An arginine in a loop stands beside a patch of largely hydrophobic strand residues on the probable GTP-binding protein EngB from Pseudomonadota, the target of this nanobody design. All structures and binding outcomes described here are computed predictions, not measurements.

Target sequence: MTTADEPNPLRAARFWRAATALDHLPPDDGAEVAFAGRSNAGKSSAINTLTGQAALARVSKTPGRTQELLFFCLDERRRLVDLPGYGYAATSAARRRDWGETIPAYFAARQCLRGLLLFMDVRHPLQVGDRQLLAIAGELALPVQPVLTKADKLGRGALNSALRSVERALA

Starting nanobody, numbered sequentially rather than by an antibody scheme: EVQLVESGGGLVQAGGSLGLSCSASGLIFSSYAMGWYRQAPGKQREFVARISSGGQTAYADTVKGRFTISRDNAKNTVYLQMNSLKPEDTAVYYCSSWNLLFNEYWGQGTLVTVSS

The two are predicted to dock like this:
């Protein structure tokens, strides 16, 4: 039986568990959507806005050398997965290994993963890390939805130009 | 109301071919990813193939090279061409559509039986 839209399910998000690499992933059932982006792209603020929960990001305040995949349940079947942010490469060797090995392996193996939201600062879209992620997702036919952050920092002309540039790159 | 309706299932001999289709209504088809899943008796539903809104495809390892997913946005239809069928391909095949805001829909399924 197919159901219509539910009330905003993102508002029910609660931290569930963390996993390093592939060791402690939840069962591969239900549906997951991953959240990705550069560390400074406004992903945490956007997650808080989308979920309506200002405190949600605090559960990820204790980073180790290896960043974790943070799982937030919406209900018994649906999950958000907050991926480690990528930076301009000044990150630890463990973070580089994660994005070179662990994250692509997760994308490739995880059958319940429906796709990902890619958070980009509209003033600096399509950075190297963003393009690398898009290439991996494209090879795997994982749907990607861009979410442009910090739009209030641009005038209308600059915003329209940035949007057209992102649209062309994702076509 | 969103509806996904599969068709094309049936009995086919091993080594044969079968084409499935799934018609979608009640959604903006071109903005949804589409996929095929299957469930054999007593087993969990498993991924078969998916196709993004932009037409990029991915397949389960067990069907690569034998199955082809495609979509026709003008007809709101996704297809699964299944070649070189094996008895282990016997299952109910489900069409699914989703976007990344957790709007997800499933068809009722169509039975494919591959005899030896």
């Amino acid at each position: 039986m197919t159901t219509a839209d539910e009330p905003n399910p993102l508002r029910a998000a609660r931290f569930w568990r963390a996993a390093t690499a592939l060791d402690h992933l939840p069962p591969d059932d239900g549906a997951e959507v991953a959240f990705a982006g550069r560390s400074n792209a406004g992903k945490s603020s956007a997650i808080n806005t989308l979920t309506g929960q200002a405190a949600l990001a605090r559960v990820s305040k204790t980073p180790g050398r290896t960043q974790e995949l943070l799982f937030f349940c919406l209900d018994e079947r649906r999950r958000l997965v907050d991926l480690p942010g990528y930076g301009y490469a000044a990150t630890s060797a463990a973070r580089r290994r994660d994005w070179g090995e662990t994250i692509p392996a997760y994308f490739a193996a995880r059958q319940c993963l429906r796709g990902l939201l890619l958070f980009m600062d509209v003033r600096h879209p399509l950075q190297v890390g963003d393009r690398q992620l898009l290439a991996i997702a494209g090879e795997l036919a994982l749907p990607v939805q861009p979410v442009l952050t910090k739009a209030d920092k641009l005038g209308r002309g600059a915003l329209n130009s940035a949007l057209r540039s992102v649209e062309r790159a994702l076509a | 109301e969103v509806q996904l309706v599969e068709s094309g299932g049936g009995l086919v001999q091993a080594g044969g071919s079968l084409g499935l289709s799934c018609s979608a209504s009640g959604l903006i088809f071109s903005s949804y990813a589409m996929g095929w899943y299957r469930q054999a008796p007593g087993k969990q539903r498993e991924f078969v193939a998916r196709i993004s809104s932009g037409g990029q495809t991915a397949y389960a390892d067990t069907v690569k090279g034998r199955f082809t997913i495609s979509r026709d946005n003008a007809k709101n239809t996704v297809y699964l061409q299944m070649n070189s069928l094996k008895p282990e391909d016997t299952a109910v095949y489900y069409c699914s559509s989703w976007n990344l805001l957790f709007n997800e829909y499933w068809g009722q399924g169509t039975l494919v039986t591959v005899s030896s």

Initially, CDR3 residues Leu100 and Phe102 cover the hydrophobic patch, the nanobody's Tyr37, Trp98 and Glu104 engage target Arg114, and CDR2 lies near target Ala141. Each candidate introduces swaps into the reference, the best nanobody so far.

The first candidate pairs Ala33→Met in CDR1, where alanine grazes target Pro143, with Asn103→Phe in CDR3, where asparagine has no lasting contact. Its predicted affinity, set against the reference, comes out far behind. No reliable pose emerges; methionine may crowd the interface, but either swap could be responsible.

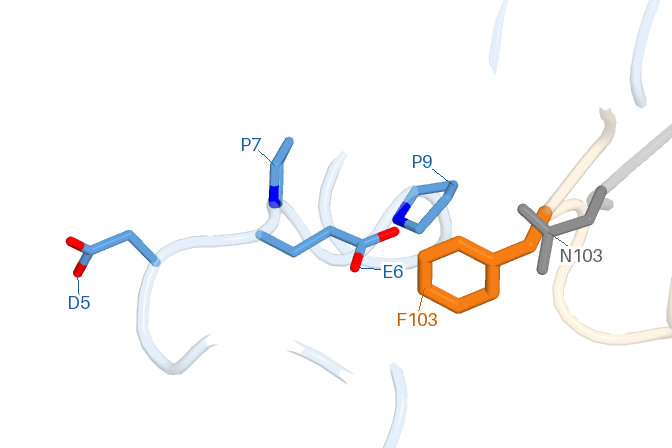
Asn103→Phe near target Asp5, Glu6, Pro7 and Pro9, with the old side chain gray, the new one orange and target residues blue. These views use one predicted model apiece and draw its polar contacts as dashes; the text goes by what most predictions agree on, which may be fewer bonds.

Ala33→Ile comes with Leu100→Tyr, replacing a leucine nestled among target Val33, Arg114 to Leu117, and Pro143 to Gln145. Taken together, the swaps appear to strongly disfavor predicted binding. The complex is unresolved, possibly because the larger side chains lack room.

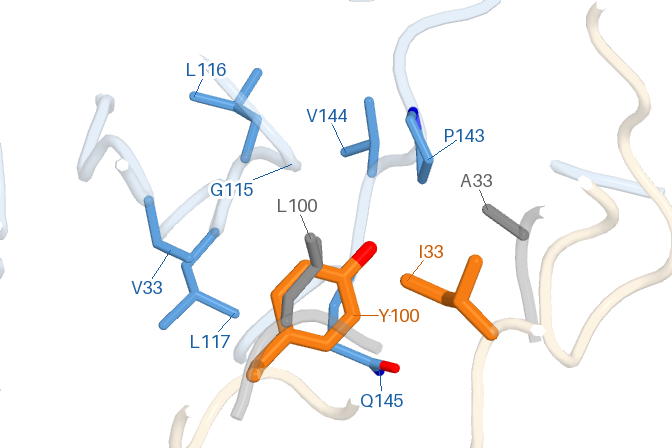
Leu100→Tyr and Ala33→Ile with target Val33, Gly115 to Leu117, and Pro143 to Gln145.

Trp98→Phe replaces a CDR3 ring that rests on target Arg114 and hydrogen-bonds to its backbone. In the model, this probably improves binding. Phenylalanine still touches Arg114 and adds target Ala31 and Val33. The smaller ring may seat better on these nonpolar residues, outweighing the lost hydrogen bonds from binder Trp98 and Tyr37 and the lost contact between Leu100 and target Leu116. The swap is kept.

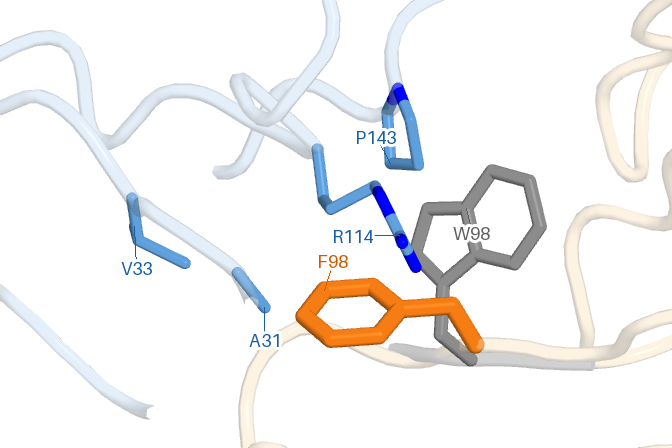
Trp98→Phe with target Ala31, Val33, Arg114 and Pro143.

Gln56→Pro alters a CDR2 contact with target Gly138 and Ala141, while Glu104→Arg replaces an acid now salt-bridged to target Arg77 and Arg114. Computed affinity falls far behind the reference. No dependable pose remains. Charge repulsion is a likely cause, although proline could also distort CDR2.

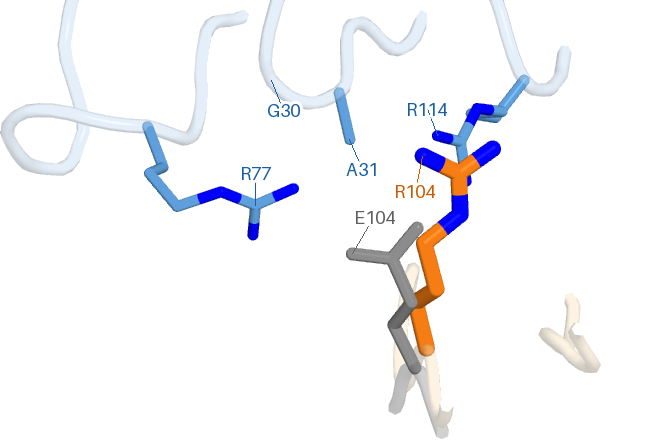
Glu104→Arg, overlaid on the earlier pose, near target Arg77 and Arg114.

In CDR2, Ser53→Gln changes a residue without a stable partner, and Gln56→Asn shortens the one against target Gly138 and Ala141. Jointly, they appear to favor modelled binding. Gln53 reaches target Pro143, Asn56 retains only Ala141, and Phe102 picks up target Glu32. The longer reach at position 53 may help, though neither swap is isolated. Both enter the reference.

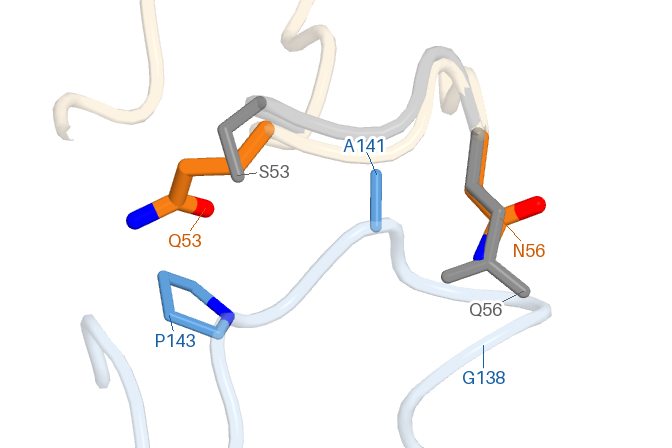
Gln56→Asn and Ser53→Gln with target Gly138, Ala141 and Pro143.

Gly26→Asn alters a CDR1 residue that skims target Thr2 to Ala4, and Arg50→Leu replaces a CDR2 side chain hydrogen-bonded to the backbone of target Leu140 and Ala141. The pair is predicted to impair binding severely. Its placement is uncertain, plausibly because a leucine side chain cannot donate those bonds.

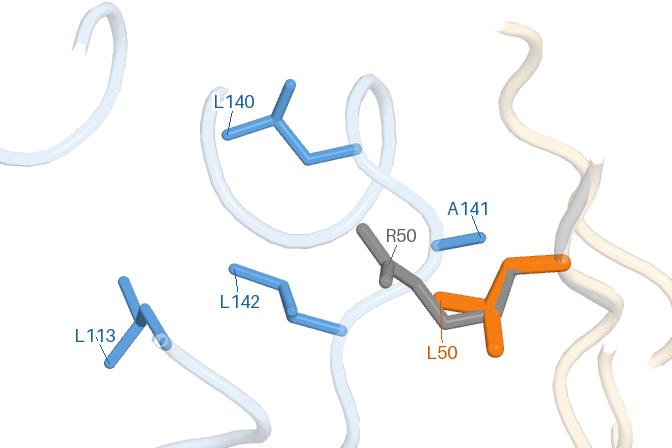
Arg50→Leu, overlaid on the earlier pose, near target Leu113 and Leu140 to Leu142.

Leu100→Ile and Phe102→Ser change both residues on the hydrophobic patch, where the phenylalanine's partners include target Leu10, Val33, Leu74 and Leu80. The candidate's expected affinity trails the reference by a wide margin. No convincing complex forms. Serine presumably leaves nonpolar surface uncovered, and the branching of isoleucine may also fit poorly.

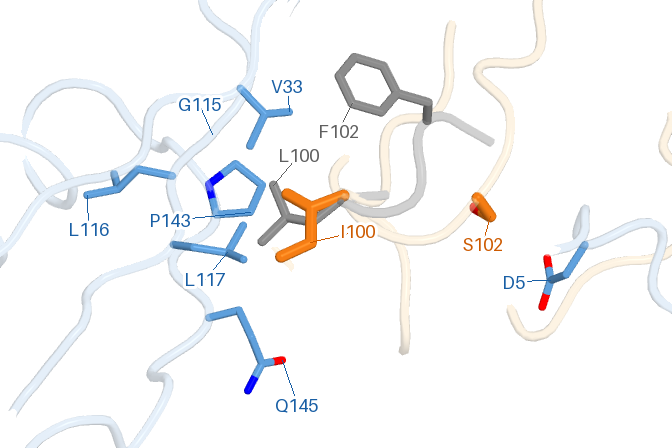
Leu100→Ile and Phe102→Ser, overlaid on the earlier pose, near target Val33, Leu117, Pro143 and Gln145.

Ala33→Val and Ser52→Asn enlarge residues lying against target Pro143 and Ala141, respectively. In combination, they appear roughly neutral for predicted binding, and the reference stands. Each keeps its partner, suggesting room for modest growth, while Arg50 loses its hydrogen bond to target Ala141 and Phe102 leaves target Glu32.

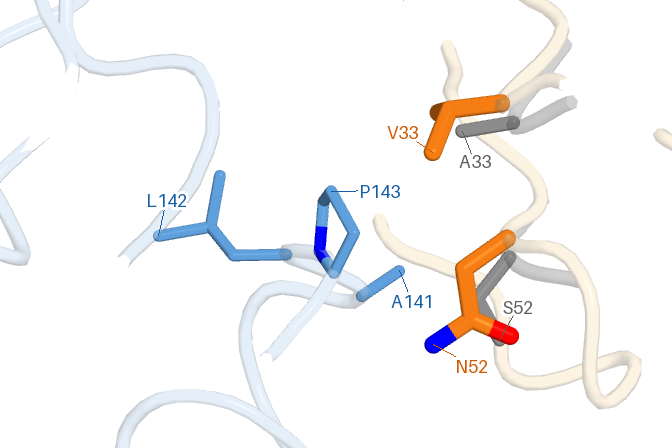
Ala33→Val and Ser52→Asn with target Ala141, Leu142 and Pro143.

Leu101→Glu puts a charge at a CDR3 position that only brushes target Pro9. It probably makes little difference to computed binding and is not kept. Glutamate touches Pro9 just as lightly, consistent with a peripheral position, although Phe102 loses contact with target Glu32.

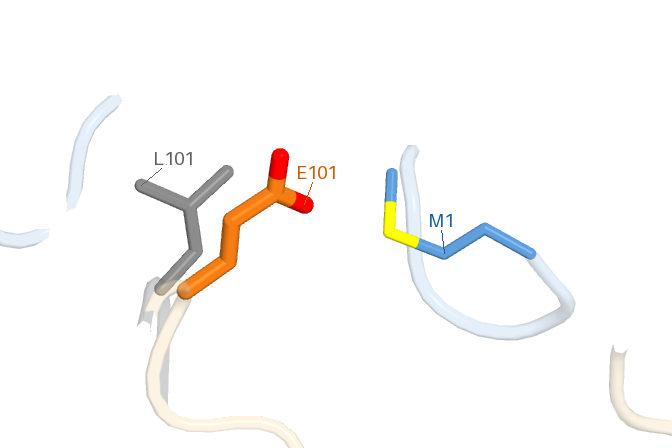
Leu101→Glu with target Met1.

Arg50→Met replaces the donor to the backbone of target Leu140 and Ala141, and Gln53→Ile changes a contact with target Pro143. Predicted affinity comes out far below that of the reference. The pose is undefined, as in the Arg50→Leu candidate, which points to the missing hydrogen bonds without proving their role.

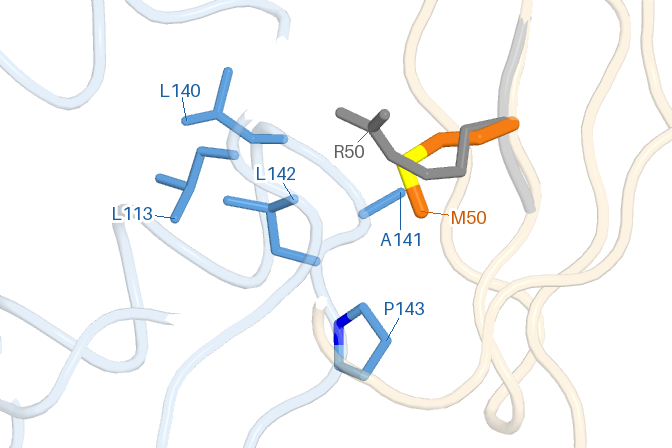
Arg50→Met, overlaid on the earlier pose, near target Leu113 and Leu140 to Pro143.

Ser52→Val and Leu101→Val alter the residues beside target Ala141 and Pro9. Taken together, they appear to disfavor modelled binding greatly. Val52 meets target Ala141 to Pro143 and Val101 meets target Thr2 and Leu10, but the nanobody shifts. Its Arg50, Ala58 and Phe98 lose packing against target Ala141, Leu140 and Ala31, respectively, so the new contacts may come at the expense of better ones.

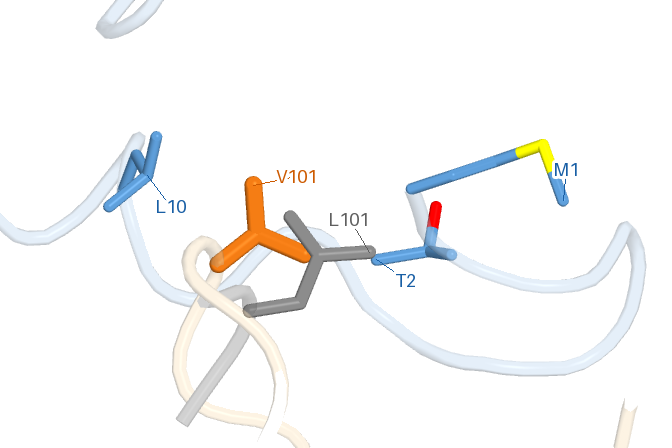
Leu101→Val with target Met1, Thr2 and Leu10.

Phe98→Leu removes the ring against target Ala31, Val33 and Arg114, while Tyr105→Gln replaces a CDR3 residue hydrogen-bonded to the backbone of target Ala4. In the model, this probably impairs binding substantially. Leu98 only grazes target Arg114 and Pro143, Gln105 finds no steady partner, and the nanobody moves, bringing framework Gln44 and Arg45 onto target Arg77. Either aromatic residue may have helped hold the earlier orientation.

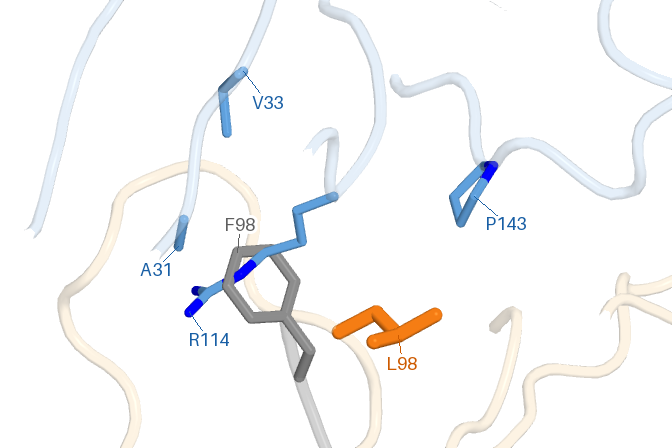
Phe98→Leu with target Ala31, Val33, Arg114 and Pro143.

Asn99→Gly changes a CDR3 residue in faint contact with target Asp5, and Leu100→Met changes its neighbor amid target Val33, Leu117 and Pro143 to Gln145. Computed affinity ends up far behind the reference. The nanobody cannot be placed reliably; glycine may loosen the loop, and methionine may not reproduce leucine's fit.

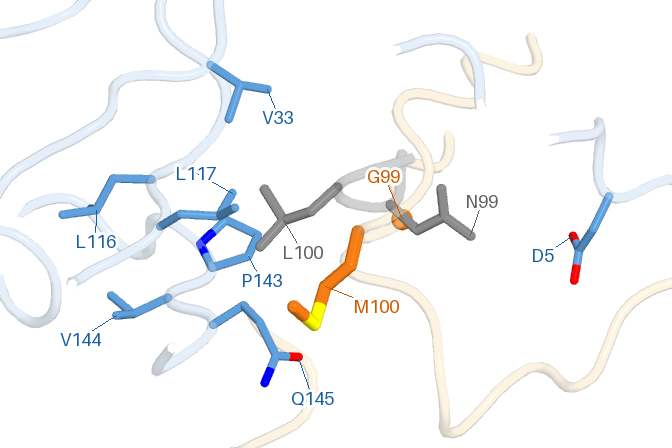
Leu100→Met and Asn99→Gly, overlaid on the earlier pose, near target Asp5, Val33, Leu117 and Pro143 to Gln145.

Ser52→Asn, beside target Ala141, returns with Gly54→Tyr, at a CDR2 position lacking persistent contacts. Together they appear to favor predicted binding. Asn52 packs against target Ala141 and Leu142 and hydrogen-bonds to the latter's backbone. Tyr54 lies on target Val144 and Leu170, and both it and Gln53 bond to the Val144 backbone. These gains seem to outweigh binder Arg50 approaching the like-charged target Arg114. Asn52 brought no gain alongside Val33, so tyrosine or the pairing may be responsible. Both swaps are kept.

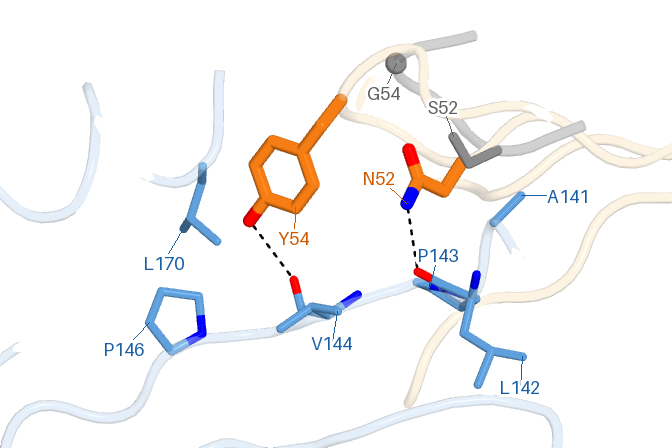
Ser52→Asn and Gly54→Tyr with target Ala141 to Val144, Pro146 and Leu170.

Phe98→Gly deletes the side chain covering target Ala31, Val33 and Arg114. It is predicted to impair binding greatly. Glycine merely skims target Pro143, and Phe102 loses target Leu10, although Leu100 gains target Leu116. As a lone swap, it suggests that the ring's packing is a major support of the interface.

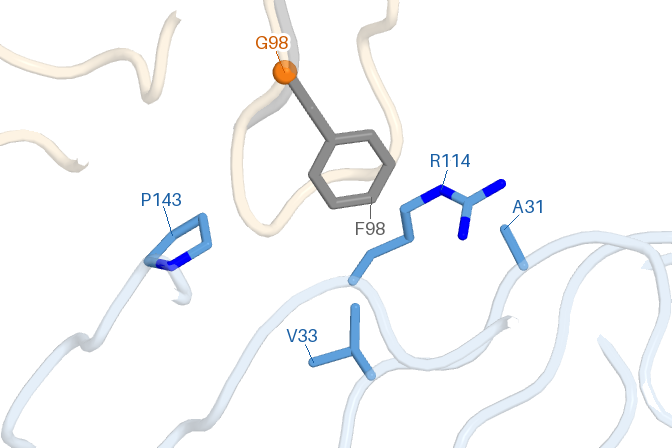
Phe98→Gly with target Ala31, Val33, Arg114 and Pro143.

Asn52→Trp replaces the amide that touches target Ala141 and bonds to the backbone of target Leu142. Set against the reference, expected affinity comes out far behind. No credible pose is found, probably because the indole is too bulky this close to the target loop.

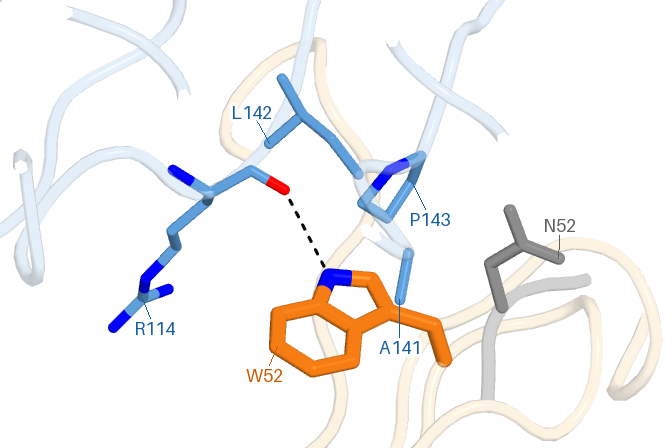
Asn52→Trp with target Arg114 and Ala141 to Pro143.

Gln53→Arg and Tyr54→Trp replace the residues bonded to the backbone of target Val144, which also touch target Pro143 and Leu170, respectively. As a pair, they appear to strongly disfavor computed binding. The model settles on no clear arrangement; added bulk or charge may disrupt the fit those bonds require.

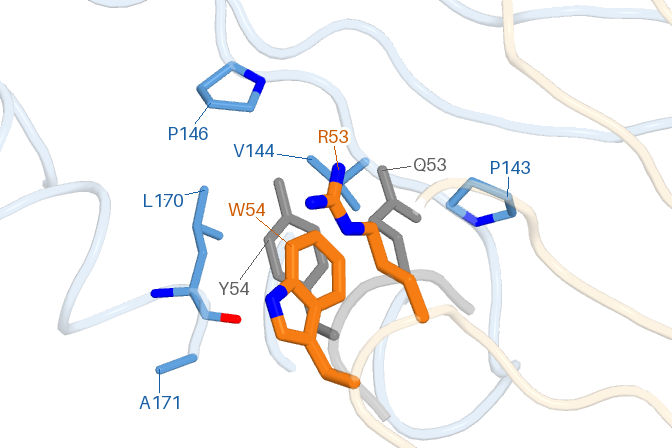
Tyr54→Trp and Gln53→Arg with target Pro143, Val144, Pro146 and Leu170.

The best design overall carries Ser52→Asn, Ser53→Gln, Gly54→Tyr, Gln56→Asn and Trp98→Phe. Its interface is modelled with confidence, and its predicted binding is far better than that of the starting nanobody.

Final sequence: EVQLVESGGGLVQAGGSLGLSCSASGLIFSSYAMGWYRQAPGKQREFVARINQYGNTAYADTVKGRFTISRDNAKNTVYLQMNSLKPEDTAVYYCSSFNLLFNEYWGQGTLVTVSS

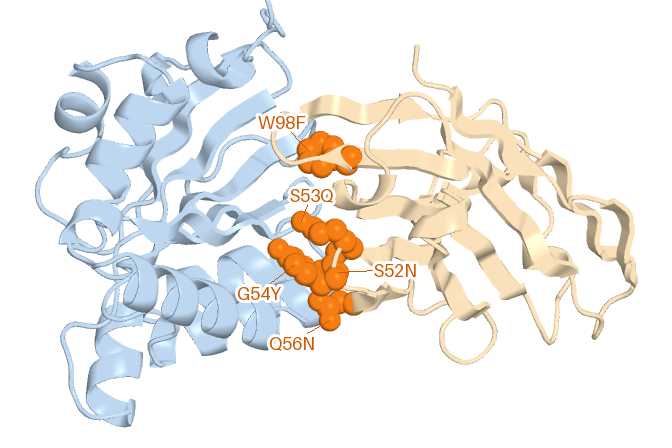
The final complex, with the target pale blue, the binder pale orange and side chains that differ from the start as orange spheres.

Against this target, the predictions favor a hydrophobic CDR3 of a particular shape: Phe98 on target Ala31, Val33 and Arg114, Leu100 between target Val33 and Pro143 to Gln145, and Phe102 among target Leu10, Leu74 and Leu80. Beside them, the acidic Glu104 pairs with target Arg114. In CDR2, they favor side chains that hydrogen-bond to the target backbone from Leu140 to Val144, namely Arg50, a compact Asn52, Gln53 and Tyr54, whose ring also reaches target Leu170. Binder position 101 tolerates glutamate, and position 33 seems best kept small.

The predictions argue most directly against deleting the ring at binder position 98 or placing tryptophan at 52. On the evidence of paired swaps alone, they also discourage replacing Leu100, making position 102 small and polar, making position 50 nonpolar, reversing the charge at 104, or further enlarging positions 53 and 54.